Nanobody mutations against a saccharopine dehydrogenase NADP-binding domain-containing protein

The target, a saccharopine dehydrogenase NADP-binding domain-containing protein from Gammaproteobacteria: MSRRIIFIGAAGEMCRLAIERFAKAKGDWELVLCDIRPELLSNLVENLPQGLATTQHLDLYDKQKLQAVVNGADLVVLGAGPYIRTSAPVIEACLEAKVPYLDF

The starting nanobody, numbered sequentially along the chain: QVQLVESGGGLVQAGGSLRLSCAASGIISSIRSVGWYRQAPGKERELVAGININRDGTYYADSVKGRFTISRDNAKNTVYLQMNSLKPEDTAVYYCAANVRGPKILPYWGQGTQVTVSS

All structures and binding effects here are model predictions, and experiments might show something different.

The first design adds G50S and G102L to the starting nanobody, our initial parent, and the predicted effect on binding is a reduction. In the parent, Gly50 in CDR2 only grazes the target's Asn71, while Gly102 in CDR3 hydrogen bonds through its backbone to the target's Arg4 and Glu30. The mutant has no reliable pose. Leucine may disturb that close backbone approach, though the two mutations can't be separated.

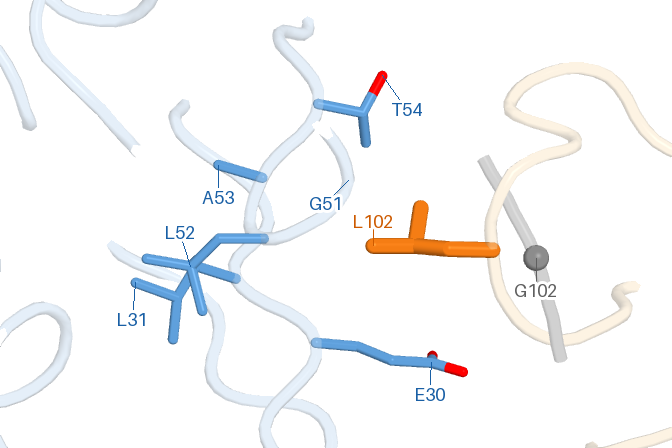
G102L near the target's Glu30, Leu31 and Thr54, with the old side chain gray, the new one orange and target residues blue. In every panel, a dashed line is a polar contact in that particular model; some don't hold up in repeat predictions, and the text doesn't count them.

Carrying N52R and K104G, the binder is predicted to interact far more weakly than the parent. Asn52 in CDR2 hydrogen bonds to the backbone of the target's Ala97, whereas Lys104 in CDR3 hardly meets the target's Arg4. No convincing complex emerges. Arginine may be too long for that bond, or the new glycine may loosen CDR3.

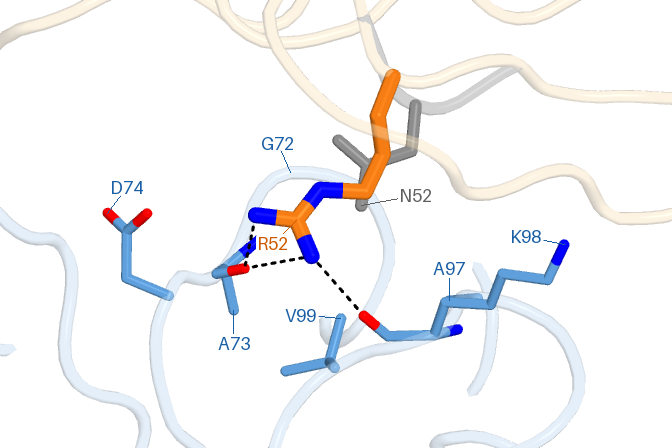
N52R with the target's Asp74, Ala97 and Lys98.

Next is Y59D. Predicted verdict: a large loss. Tyr59 in CDR2 rests against the target's Gln67 and Glu96, and with aspartate the model can't place the binder with confidence. The likely reason is that a broad ring gives way to a short, negative side chain beside an already negative glutamate.

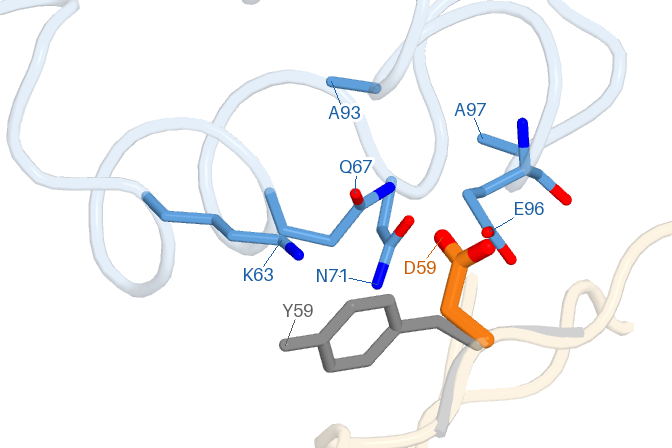
Y59D with the target's Gln67, Glu96 and Ala97.

The computed effect of S30D and N52H, judged against the parent, is an improvement. Position 30 in CDR1 just brushes the target's Met1 either way, and His52 keeps the hydrogen bond to the target's Ala97 backbone, so the local contacts don't explain it.

Elsewhere, the binder's Tyr37 gains a hydrogen bond to the target's Asn71, and its Asn54 settles against Met1. Its Arg32 trades packing on the target's Gly72 for a bond to that backbone and drops one bond to Ser2, while its Ser33 stops packing on Asn71. Neither mutation can take sole credit, and both go into the new parent.

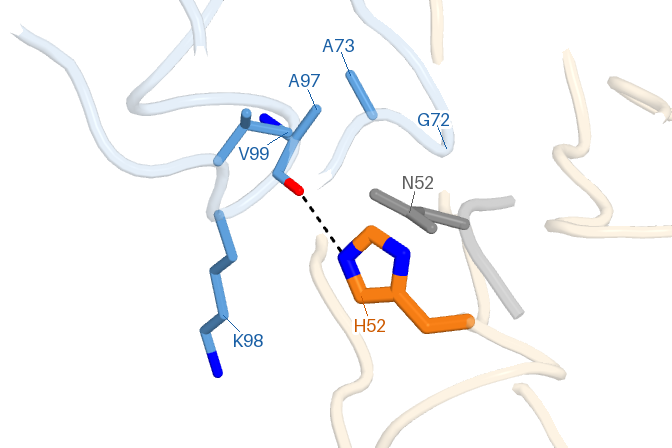
N52H with the target's Ala97, Lys98 and Val99.

With R32K and Y59R, the modelled interaction is much weaker than the parent's. Arg32 in CDR1 forms a salt bridge with the target's Asp74, bonds to its Ser2 and Gly72 backbones, and packs on its Met1 and Arg4 despite the latter's like charge. The binder's Tyr59 now lies on the target's Glu96, Ala97 and Lys98. The mutant's pose is uncertain. Lysine keeps the charge but lacks arginine's spread of hydrogen bond donors, and Arg59 brings positive charge toward the target's Lys98, so either could be responsible.

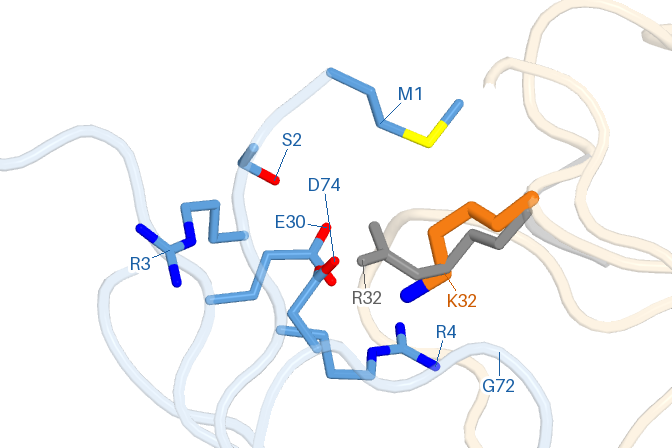
R32K with the target's Ser2, Arg4, Gly72 and Asp74.

Now take R32D with L106I. Predicted verdict: a large loss, with no dependable pose. Aspartate at 32 would face the target's Asp74 with the same charge, removing the salt bridge. Leu106 in CDR3 packs against the target's Lys65, and isoleucine branches closer to the backbone. The charge reversal is the likelier cause, but it isn't tested alone.

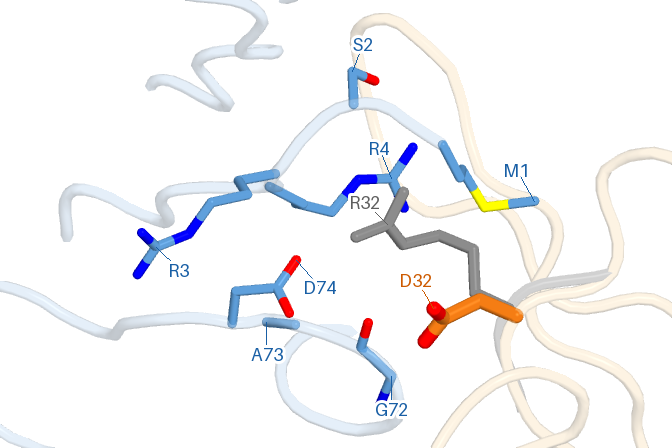
R32D with the target's Ser2, Arg4 and Asp74.

For Y59F, the expected effect on binding is an improvement. Phenylalanine covers the target's Glu96, Ala97 and Lys98 just as tyrosine does. Taken with the aspartate result, this suggests that the ring matters and the hydroxyl is dispensable, perhaps because burying it costs more than it returns. The binder's Ser33 also gains a bond to the target's Asn71 backbone, while its Asn99 loses one there and packs on the target's Gly72. Phe59 is carried forward.

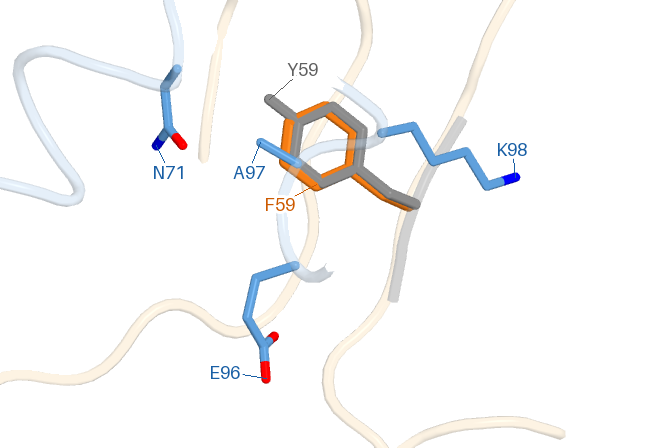
Y59F with the target's Glu96, Ala97 and Lys98.

Carrying D30P, S33N and P103N, the binder is predicted to hold the target far less well than the parent. The binder's Asp30 and Pro103 make only glancing contact with the target's Met1 and Thr54, respectively, but Ser33 supplies that bond to the Asn71 backbone. No clear binding mode survives. Asparagine may fit poorly at 33, and adding a proline to CDR1 while removing one from CDR3 could reshape both loops.

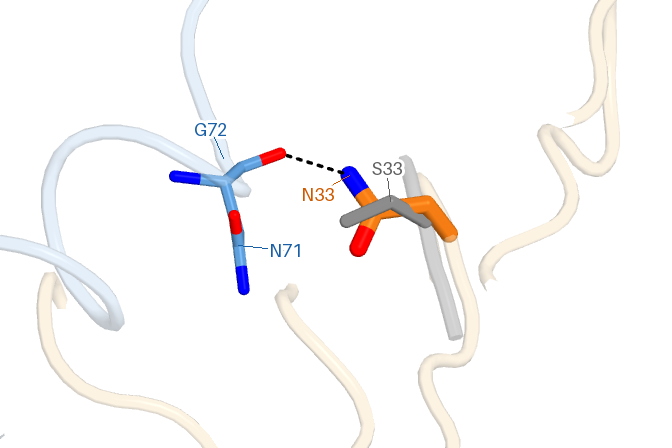
S33N with the target's Asn71 and Gly72.

The next design combines H52F, F59G and V100E. Computed verdict: a large loss, and the model settles on no pose. Phenylalanine can't make the side-chain hydrogen bond that His52 offers the target's Ala97, and glycine removes the ring at 59 altogether. Val100 in CDR3 binds the target's Arg4 through its backbone, which glutamate could in principle still do. The first two look more damaging, though the blame can't be divided.

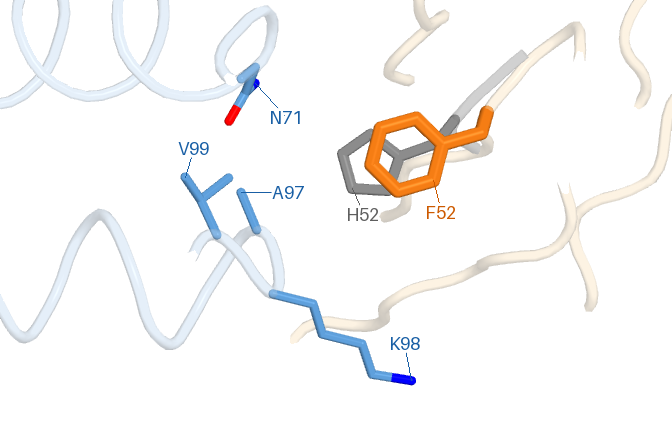
H52F with the target's Ala97, Lys98 and Val99.

The predicted effect of I28T, G57D and R101H is an improvement on the parent. Position 28 in CDR1 has no lasting target contact before or after. Gly57 in CDR2 has none either, but Asp57 packs against the target's Lys98 and forms a salt bridge with it. In CDR3, Arg101 by now only skims the target's Arg4 and Glu30, whereas His101 hydrogen bonds to its Ser2.

The binder's Ser33 shifts its bond from the target's Asn71 backbone to that of Gly72, and its Asn99 gives up packing on Gly72 to regain the Asn71 backbone bond. Its framework Arg45 adds a backbone bond to the target's Gln64. The new salt bridge is an appealing explanation, but nothing isolates it. All three mutations enter the parent.

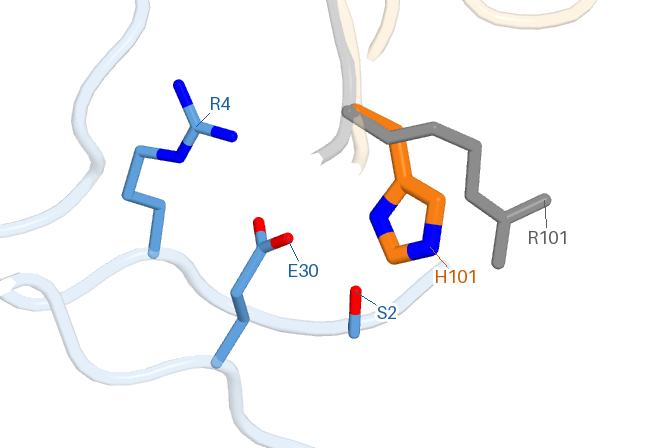
R101H with the target's Ser2, Arg4 and Glu30.

With R32D and F59W, the expected interaction is far weaker than the parent's, and the pose is unreliable. Aspartate again replaces the arginine that pairs with the target's Asp74. Tryptophan might be too large for the patch on the target's Glu96, Ala97 and Lys98, but since the other design with R32D also fares badly, this says little about tryptophan itself.

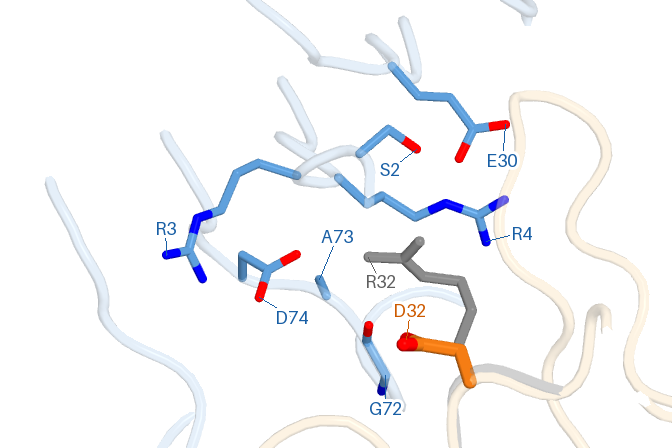
R32D with the target's Arg4, Gly72 and Asp74.

Next comes G102N alone. Predicted verdict: a large loss. The binder's Gly102 makes backbone bonds to the target's Arg4 and Glu30, and the mutant yields no trustworthy complex. Together with the earlier leucine design, this suggests that the spot leaves little room for a side chain, or needs a backbone shape that glycine adopts most easily.

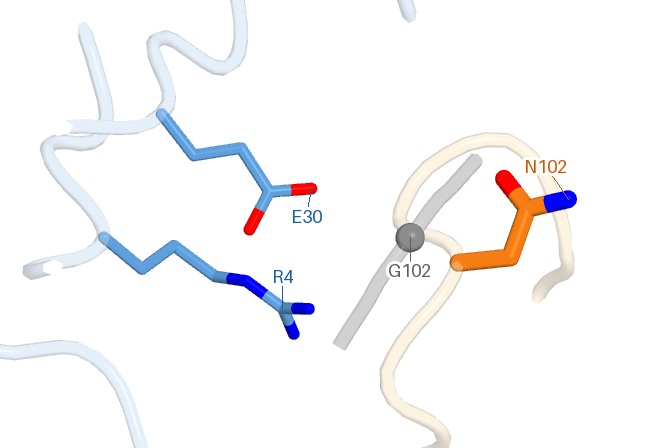
G102N with the target's Arg4 and Glu30.

The modelled effect of N99D on binding is a large reduction. Asn99 in CDR3 packs on the target's Asn71 and hydrogen bonds to the backbones of its Ala68 and Asn71. With aspartate, no firm pose is found. The two side chains have nearly the same shape, but aspartate can't donate a hydrogen bond and would probably press a negative charge against backbone carbonyls.

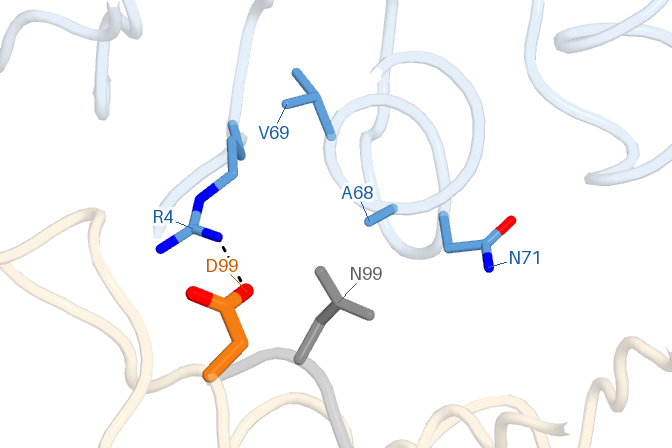
N99D with the target's Ala68, Val69 and Asn71.

Carrying V100L, the binder forms an interaction that is predicted to be weaker than the parent's. Leu100 keeps the backbone bond to the target's Arg4, so the contacts don't account for the drop. Valine's branching may help hold this stretch of CDR3 in shape, but that is a guess.

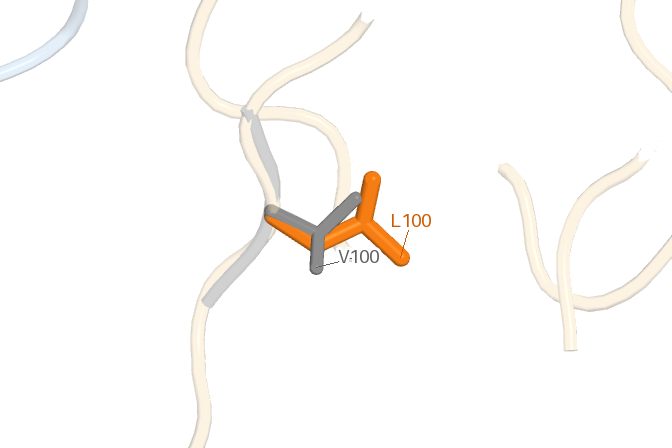
V100L, with no target residue close enough to be drawn.

Then there is R32I with I105L. Computed verdict: a large loss, leaving the binder without a well-defined placement. Isoleucine at 32 can make neither the salt bridge to the target's Asp74 nor side-chain bonds to its Ser2 and Gly72. Ile105 in CDR3 nestles against the target's Val32, Thr54, Gln56 and Val69, where leucine's different shape could also cost something.

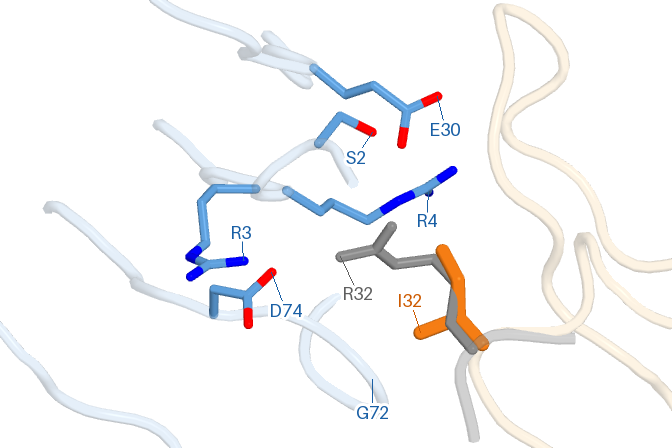
R32I with the target's Ser2, Gly72 and Asp74.

The predicted effect of N54Q and L106G, relative to the parent, is a large reduction. Asn54 in CDR2 is only just in contact with the target's Asp74, while Leu106 leans on the target's Lys65. The mutant's position is again in doubt. Glycine removes that packing and makes CDR3 more flexible, which seems the likelier cause, though glutamine may contribute.

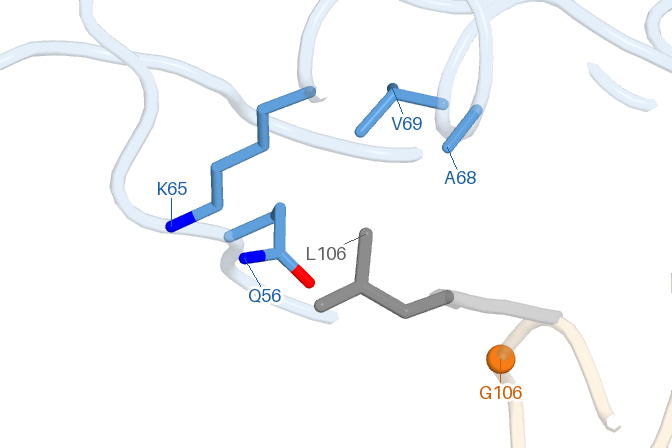
L106G with the target's Lys65, Ala68 and Val69.

The best design overall carries I28T, S30D, N52H, G57D, Y59F and R101H. It has a confidently modelled interface and is predicted to bind far better than the starting nanobody.

Its sequence: QVQLVESGGGLVQAGGSLRLSCAASGITSDIRSVGWYRQAPGKERELVAGIHINRDDTFYADSVKGRFTISRDNAKNTVYLQMNSLKPEDTAVYYCAANVHGPKILPYWGQGTQVTVSS

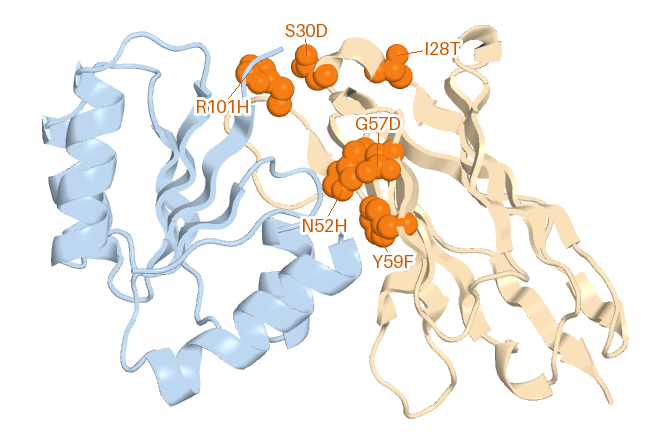
The whole final complex, with the target pale blue, the binder pale orange and side chains that differ from the start as orange spheres.

For this target, the predictions favor a CDR3 that lies backbone-first against the target's Arg4 and Glu30, with glycine at binder position 102 and valine rather than leucine at 100. They also favor a neutral hydrogen bond donor, Asn99, facing the target's Ala68 and Asn71 backbones. The binder's Ile105 and Leu106 provide hydrophobic packing around the target's Val32, Val69 and Lys65, and its His101 reaches Ser2, although none of these three is tested alone.

At the target's Glu96 to Lys98, the favored arrangement is phenylalanine at binder position 59, a compact donor such as histidine at 52, and aspartate at 57 opposite Lys98, the last two supported only in combination with other mutations. The binder's Arg32 and Arg55 both pair with the target's Asp74, and every design replacing Arg32 is predicted to bind far worse, though each carries a second mutation. The clearest things to avoid are a side chain at 102, aspartate at 59 or 99, and probably anything but arginine at 32.